# Changing a minibinder against a Deinococcus amidase

The target is N-acetylmuramoyl-L-alanine amidase from Deinococcus.

Target sequence: MSRPAFPATLLALLGLAQAAPAPTIDTSQMLRMTPPRTQLTLEYIRQHYDAKATSIQITPLMIVIHWTATGSLKSTLNTFKPEVLSGRTDIQKGGKLNTGAHYVVDRDGTIYQLMNETDMARHVIGLNRFAIGIENVGNNDLTPAQLKANTQLVNYLYEKYGVQYLIGHHEYGQFRGTPLWEEKDPSYFTVKSDPGAAFMAQLRATLQSGGVTFRALPK

Starting binder sequence: MLTPAERRAKAALRRFLDDHGPPPRALDNFMAFYARIKGRPGELTPAEEDELKRALGVPPDYDFDA

This is the structural model for those sequences.
């Protein structure tokens, strides 16, 4: 009985390192990038980043993890569906473009895609043109199903774009003063708490155990 | 306020990432380059333009403005 040479054992070991499952993504809630939403997005880019910009496209370099701070998927989707921001008096001075996200993860771990990944969403001051945003329904109580879904989704986007950073929204201020920080107005900044250090530590640990790591955040 | 050198380097990085995506080594080299010119008044010198191209790993005749 002859032994298999090398390929089966080596491929199995490499396959285990590469075998993270692709996420199931529900696209039934995709927002249309209508002419008004496109124009508002371009106006935001011109106001905050580049007065001469002609494109709303981003180069995905990082993933930013958020929580919605509200308790339901329906409420979350209703918040993001309009093209024009309403409420949120803390950021209305930043322009009329509504906040958004590329993905929303419900309490049970269901992943909804809302936007094409290379269209800019307004979700993280200073970094929007580099950043894919993932929202999690909930608050300081995110679920194990959401942790699993975020792990699968981040791994998928890492494979797809070669993104270099994984950050929680609460960590975004560490990019001030770096060449990735594009915000022209030094007073346009908010303190964020989402998704919290504990969730990020769990997410990073789970990804690292699957062989995926990211650059250290800037000092 | 960004200096002229800082604005040039950030625009070059943006153009490079749009063209090529984020190769790991180029980003490290660029960050080191940027740290050296941060806060310095004036434009990038021709030697610094060449250094920027080497940091990003593009040819010496690469045109960031094309």
């Amino acid at each position: 009985m002859s032994r298999p040479a090398f390929p089966a054992t080596l491929l199995a070991l490499l396959g285990l390192a590469q075998a993270a499952p692709a996420p199931t993504i529900d696209t039934s809630q995709m927002l249309r990038m209508t002419p008004p939403r496109t124009q508002l997005t371009l106006e935001y880019i011109r106001q905050h980043y580049d007065a001469k910009a002609t494109s709303i496209q981003i180069t995905p370099l990082m993933i930013v993890i958020h929580w919605t701070a509200t308790g339901s998927l329906k409420s979350t989707l209703n918040t993001f569906k309009p093209e024009v921001l309403s409420g949120r008096t803390d950021i209305q001075k930043g322009g009329k473009l509504n906040t958004g996200a590329h993905y929303v993860v419900d309490r049970d771990g269901t992943i909804y895609q809302l936007m094409n990944e290379t269209d800019m969403a307004r979700h993280v001051i200073g970094l929007n043109r580099f950043a894919i945003g993932i929202e999690n329904v909930g608050n300081n109580d995110l679920t194990p199903a959401q942790l699993k879904a975020n792990t699968q989704l981040v791994n998928y986007l890492y494979e797809k774009y070669g993104v270099q950073y994984l950050i929680g929204h609460h960590e975004y201020g560490q990019f001030r003063g770096t060449p990735l920080w594009e915000e022209k107005d030094p007073s346009y900044f908010t303190v964020k708490s989402d998704p919290g250090a504990a969730f990020m530590a769990q997410l990073r640990a789970t990804l690292q155990s699957g062989g995926v790591t990211f650059r250290a955040l800037p000092k | 306020m960004l200096t002229p050198a800082e604005r040039r380097a950030k625009a070059a990085l943006r153009r490079f990432l749009d063209d090529h995506g984020p190769p790991p080594r180029a980003l490290d080299n660029f960050m080191a380059f940027y740290a050296r010119i941060k806060g310095r008044p004036g434009e990038l010198t021709p030697a610094e333009e060449d250094e920027l191209k080497r940091a990003l790993g593009v040819p010496p005749d690469y045109d960031f403005d094309a």

All structures and binding effects here are computed estimates that still await testing by experiment.

1. Q: How does D18R/P23N/Y34L affect the thermodynamic favourability of binding? A: It is predicted to fall sharply, so the starting design remains the incumbent. There, binder D18 hydrogen-bonds to target T59, binder Y34 rests against target P179, and binder P23 has no lasting contact. The variant cannot be placed reliably. Losing an aromatic ring against proline may hurt, but the three changes cannot be separated.

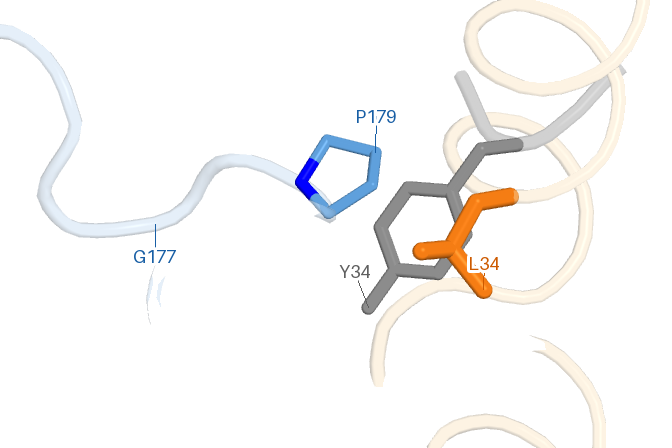
Y34L beside target G177 and P179, with the old side chain gray, the new one orange and target residues blue. Throughout, dashed lines are the polar contacts of just the one model drawn; the text goes by what most predictions agree on, which may be fewer bonds.

2. Q: Does M31N/K38R/E48D hold the target more firmly than the incumbent does? A: No, less firmly, by prediction. Binder M31 lies against target P179 and L180, binder K38 hydrogen-bonds to the target G177 backbone, and binder E48 has no regular partner. The new contacts are uncertain, but short, polar asparagine seems a poor substitute for methionine on a nonpolar patch.

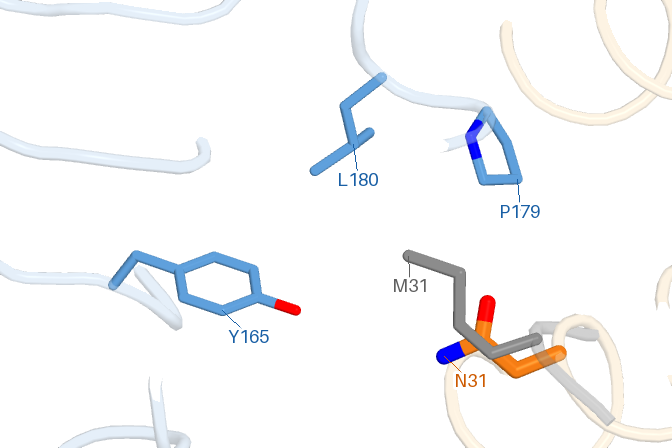
M31N with target Y165, P179 and L180.

3. Q: Should we expect L17A/L27F/F30H to leave binding intact or alter it? A: Expect it to worsen. Binder L17 touches target T59 and F130, binder L27 meets target Q164 and R215, and binder F30 meets target P179. No dependable complex emerges for the variant. Shrinking one side chain, enlarging another and making the third more polar could each disturb the fit.

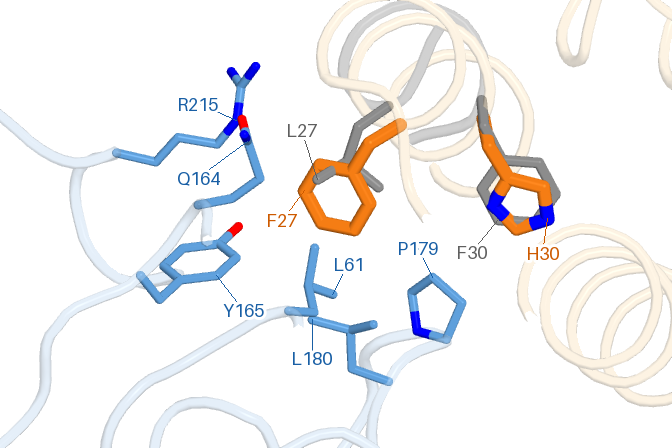
L27F/F30H with target L61, Q164, Y165, P179, L180 and R215.

4. Q: Does F30W bring about stronger binding than the incumbent's? A: No, predicted binding weakens. Binder F30 sits against target P179, whereas the tryptophan variant has no trustworthy placement. This change comes alone, so the loss belongs to position 30. Being aromatic is evidently not enough, and the larger indole ring may not fit the space.

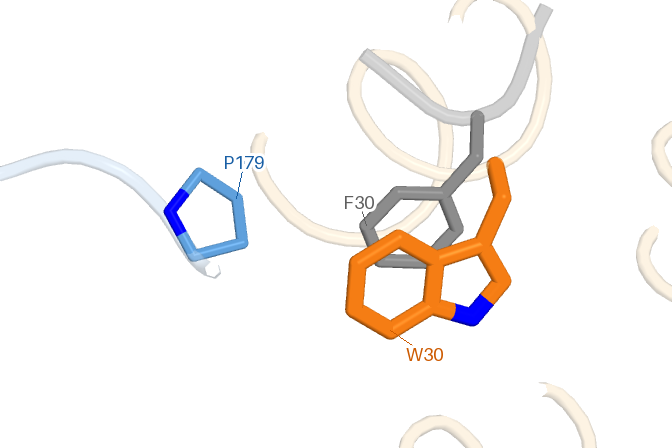
F30W beside target P179.

5. Q: Would you keep D18R/M31D/P46A or drop it? A: Drop it; modelled binding suffers. Binder R18 only grazes target T59, where aspartate makes a hydrogen bond. Binder position 31 trades packing against target P179 and L180 for a salt bridge with target R215, and binder position 46 has no stable contact either way. The new charge pair may not repay the lost nonpolar contact.

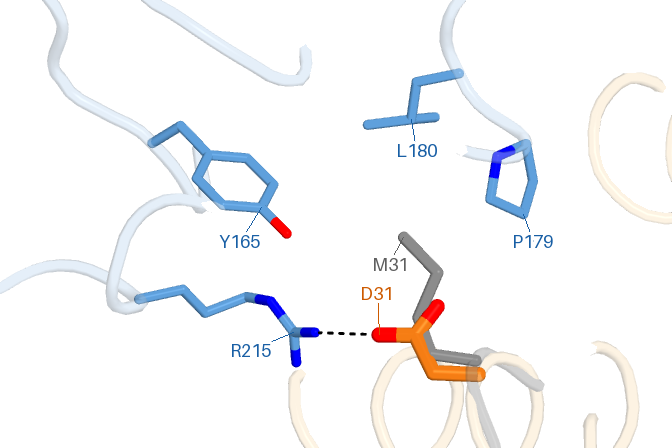
M31D with target Y165, P179, L180 and R215.

6. Q: Does L17Y/P22L/D28W do anything to binding at all? A: Yes, it greatly weakens predicted binding. In the incumbent, binder L17 meets target T59 and F130, binder P22 meets target L61, and binder D28 forms a salt bridge with target R215. The variant's position is unresolved. Every replacement is bulkier and tryptophan has no charge, so crowding and a lost ion pair are both plausible.

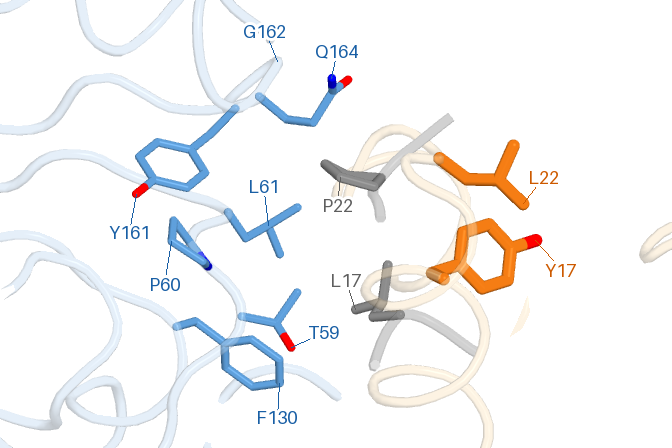
L17Y/P22L laid onto the incumbent's pose, near target T59, L61, F130 and G162.

7. Q: What happens to the favourability of binding with K10R/D18R/M31Y? A: It is computed to rise, and this design becomes the incumbent. Binder R10 keeps lysine's contact with target P179 and its hydrogen bond to the target W181 backbone, and also reaches the target T178 backbone. Binder Y31 hydrogen-bonds to target Y165 and retains target P179 but not L180, while binder R18 merely brushes target T59. Arginine's branched head suits bridging backbone carbonyls, which may help, though no change is isolated.

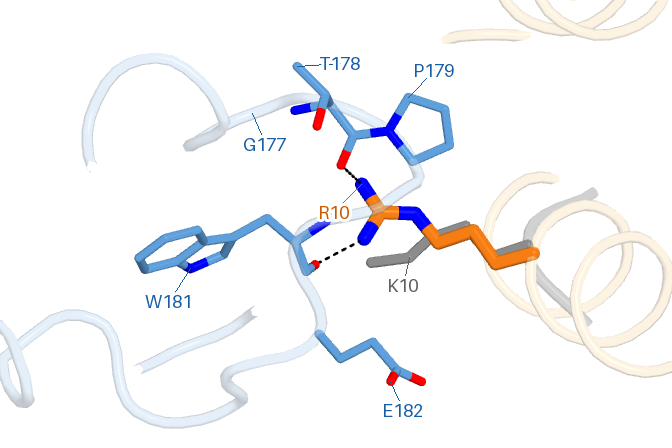
K10R with target G177, T178, P179, W181 and E182.

8. Q: I'm curious: does P23N leave the target bound more firmly? A: Yes, more firmly in the prediction, so it joins the incumbent. Neither proline nor asparagine here touches the target consistently. Next door, binder P22 gains packing against target G162 and loses a backbone hydrogen bond to target Q164. Removing proline may let the loop settle differently, but the contacts alone do not explain the gain.

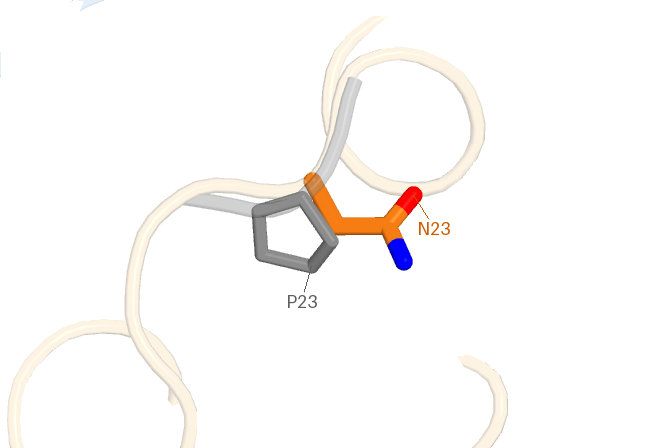
P23N, with no target residue near enough to draw.

9. Q: Should we expect R14I/D28A/F30I to leave binding as it is? A: No, expect it to be much worse. Binder R14 lies against target R129 and F130, despite sharing the former's positive charge. Binder D28 pairs with target R215, and binder F30 covers target P179. No reliable arrangement is found for the variant, perhaps because it gives up reach, charge and a ring together.

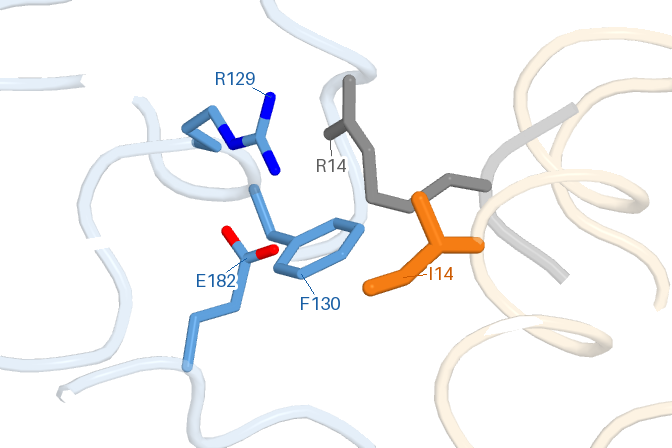
R14I with target R129, F130 and E182.

10. Q: Does P24S/Y31M/P46A produce stronger binding than the incumbent's? A: Yes, stronger binding is predicted, and all three changes carry forward. Binder position 24 exchanges packing against target Q164 for a backbone hydrogen bond to target R215. Restoring binder M31 gives up the bond to target Y165 but regains target L180 alongside P179. Binder A46, like the proline, makes no lasting contact. A freer backbone or better nonpolar coverage could account for the gain.

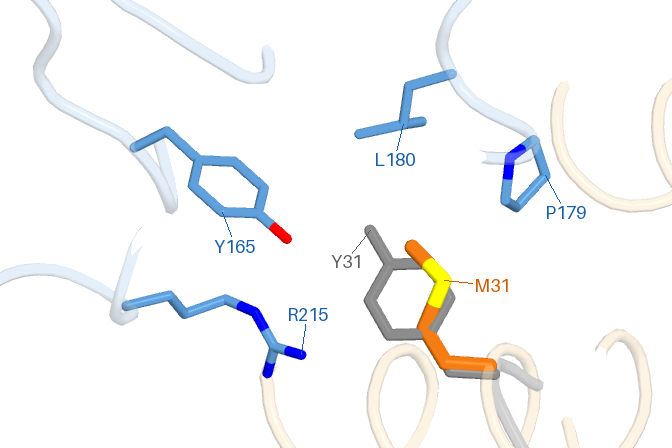
Y31M with target Y165, P179, L180 and R215.

11. Q: Would you keep or drop R10M/S24P/Y34L? A: Drop it; computed binding suffers badly. Binder M10 touches target F130 and P179 but lacks arginine's bonds to the target backbone. Binder P24 meets target G162 instead of R215, and binder L34 still reaches target P179. The binder shifts: its L2 and E6 gain target P179 and its L27 gains target L61, while its L17 loses target F130 and its P22 loses target L61 and G162. The fresh contacts apparently cannot replace the old ones.

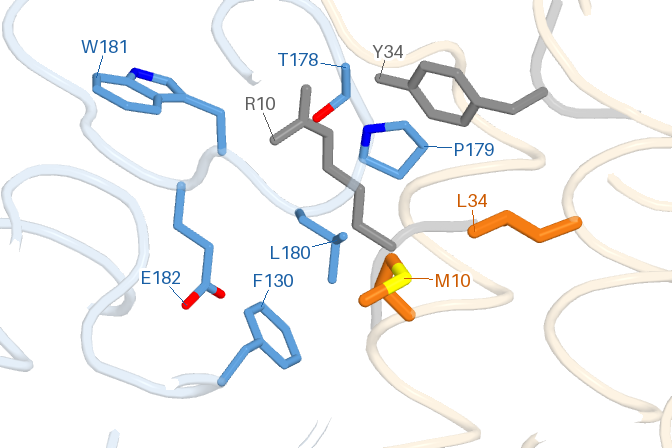
R10M/Y34L with target F130 and T178 through E182.

12. Q: Does L17V have any effect on binding? A: Yes, it weakens modelled binding. Binder L17 spans target T59, L61 and F130, whereas valine reaches only T59. Binder S24 gains a backbone hydrogen bond to target Q164, without rescuing the design. This lone change suggests that leucine's extra length matters for reaching the target's hydrophobic side chains.

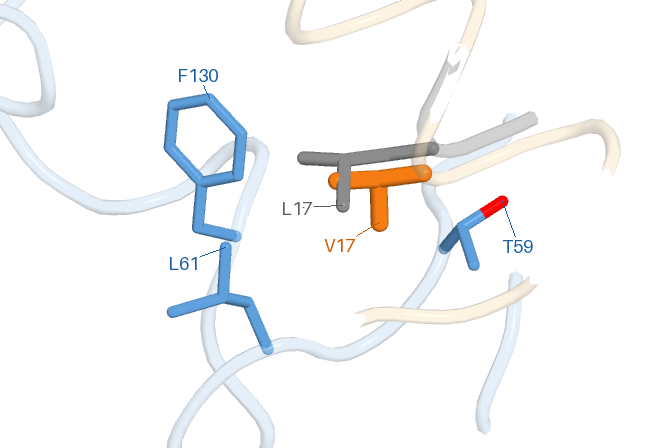
L17V with target T59, L61 and F130.

13. Q: How is the favourability of binding affected by L17Y/L27F/F30Y? A: It drops steeply in the prediction. The changes replace binder L17 against target T59, L61 and F130, binder L27 against target Q164 and R215, and binder F30 against target P179. The new contacts cannot be assigned with confidence. All three side chains grow, so they may overfill spaces that the originals suit.

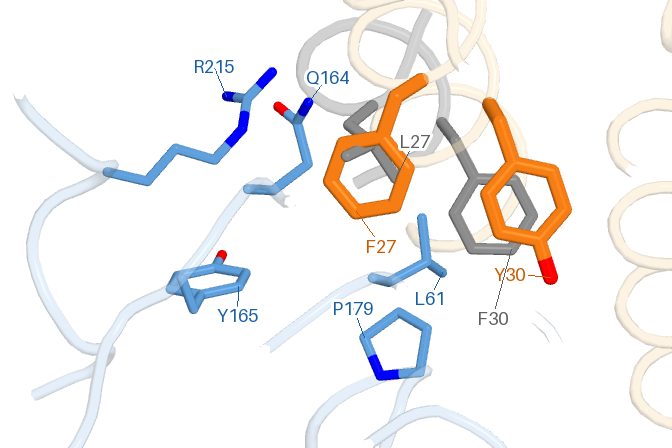
L27F/F30Y with target L61, Q164, Y165, P179 and R215.

14. Q: What is your view: does R10I/P22L/M31L grip the target more firmly than the incumbent? A: No, the predicted grip is far weaker. Isoleucine's side chain cannot reproduce binder R10's bonds to the backbone of target T178 and W181. Binder P22 nestles against target L61, G162 and Q164, and binder M31 against target P179 and L180. Leucine may be the wrong shape for either site, though no credible complex is available to show it.

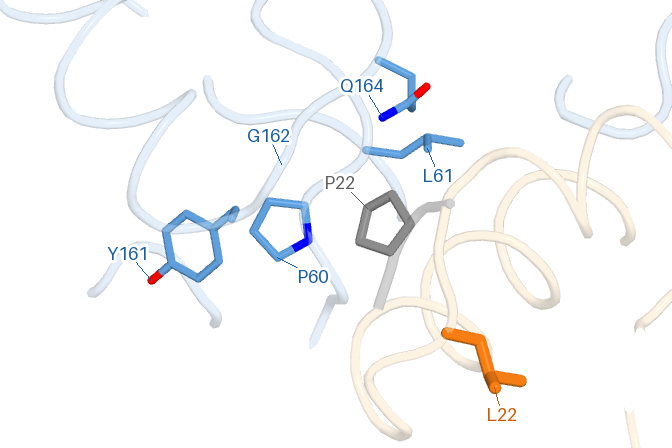
P22L laid onto the incumbent's pose, near target P60, L61, Y161, G162 and Q164.

15. Q: Should we expect R10M/L17A/R18E to preserve binding or shift it? A: Expect a large shift for the worse. Binder R10 loses the group that bonds to the target backbone, and alanine is shorter even than the valine tried at binder position 17. With the variant's placement uncertain, these seem likelier causes than reversing the charge of binder R18, which only skims target T59.

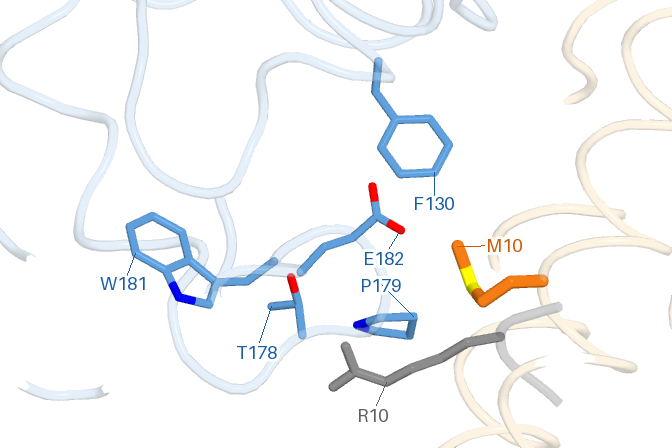
R10M with target F130, T178, P179, W181 and E182.

16. Q: Does R18E/S24Q/F30G give stronger binding than the incumbent? A: No, predicted binding weakens greatly. Binder G30 loses target P179, binder Q24 only brushes target Q164 and R215 without the earlier hydrogen bond, and binder E18 stays marginal at target T59. Elsewhere, binder L13, M31 and K38 gain packing against target P179, T178 and G177, respectively. Binder R10 loses its bond to target T178, and binder R14 and L17 lose target F130 and T59, respectively. Glycine removes a ring and tends to loosen helices, which could explain such widespread rearrangement.

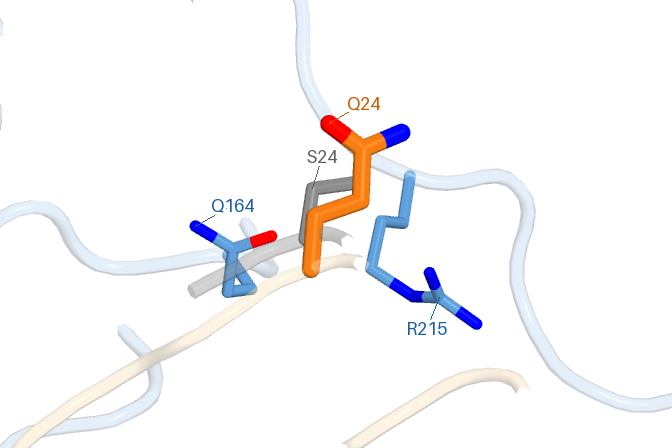
S24Q with target Q164 and R215.

17. Q: Does S24P/Y34L/K38A do anything to binding? A: Yes, it is computed to weaken it severely. In the incumbent, binder S24's backbone bonds to target R215, binder Y34 leans on target P179, and binder K38 bonds to the target G177 backbone. The variant has no settled placement. Removing both the ring and the lysine's amine may loosen the hold on that target loop.

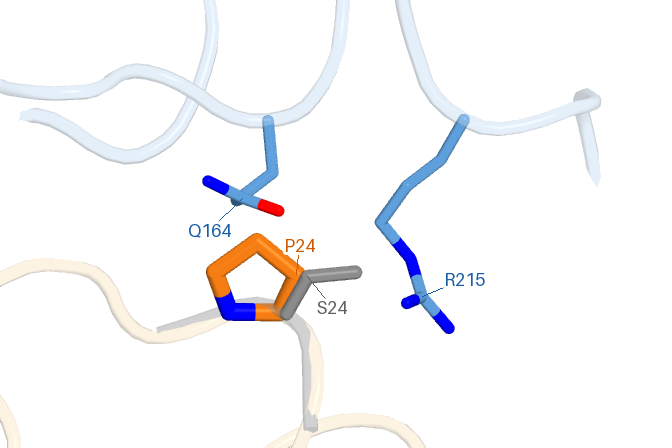
S24P laid onto the incumbent's pose, near target Q164 and R215.

The best overall is design 10, which carries K10R/D18R/P23N/P24S/P46A relative to the start and is predicted to bind far better than it.

Final sequence: MLTPAERRARAALRRFLRDHGPNSRALDNFMAFYARIKGRPGELTAAEEDELKRALGVPPDYDFDA

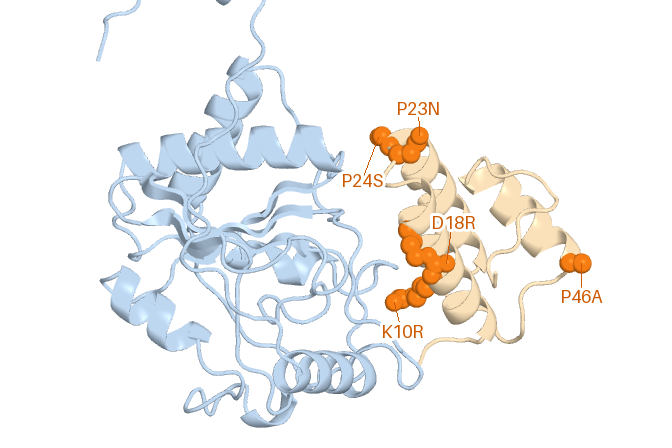
The final complex, with the target pale blue, the binder pale orange and side chains that differ from the start as orange spheres.

What does this target want from a binder? The predictions favour surrounding target P179 with aromatic and nonpolar side chains: binder F30, Y34 and M31, the last also reaching target L180. They favour hydrogen-bond donors for the backbone of that same loop, with arginine at binder position 10 and lysine at 38. At target T59, L61 and F130 they favour a leucine at binder position 17, flanked by binder R14 and P22. Around target R215 they favour binder L27 for packing, D28 for charge and the S24 backbone for a hydrogen bond, with asparagine rather than proline at binder position 23.

Single changes support only L17, N23 and F30 directly; the other preferences are inferred from contacts and combined changes. On that evidence, avoid shortening binder position 17, enlarging or removing the ring at 30, putting a nonpolar residue at 10, or putting a short polar one at 31.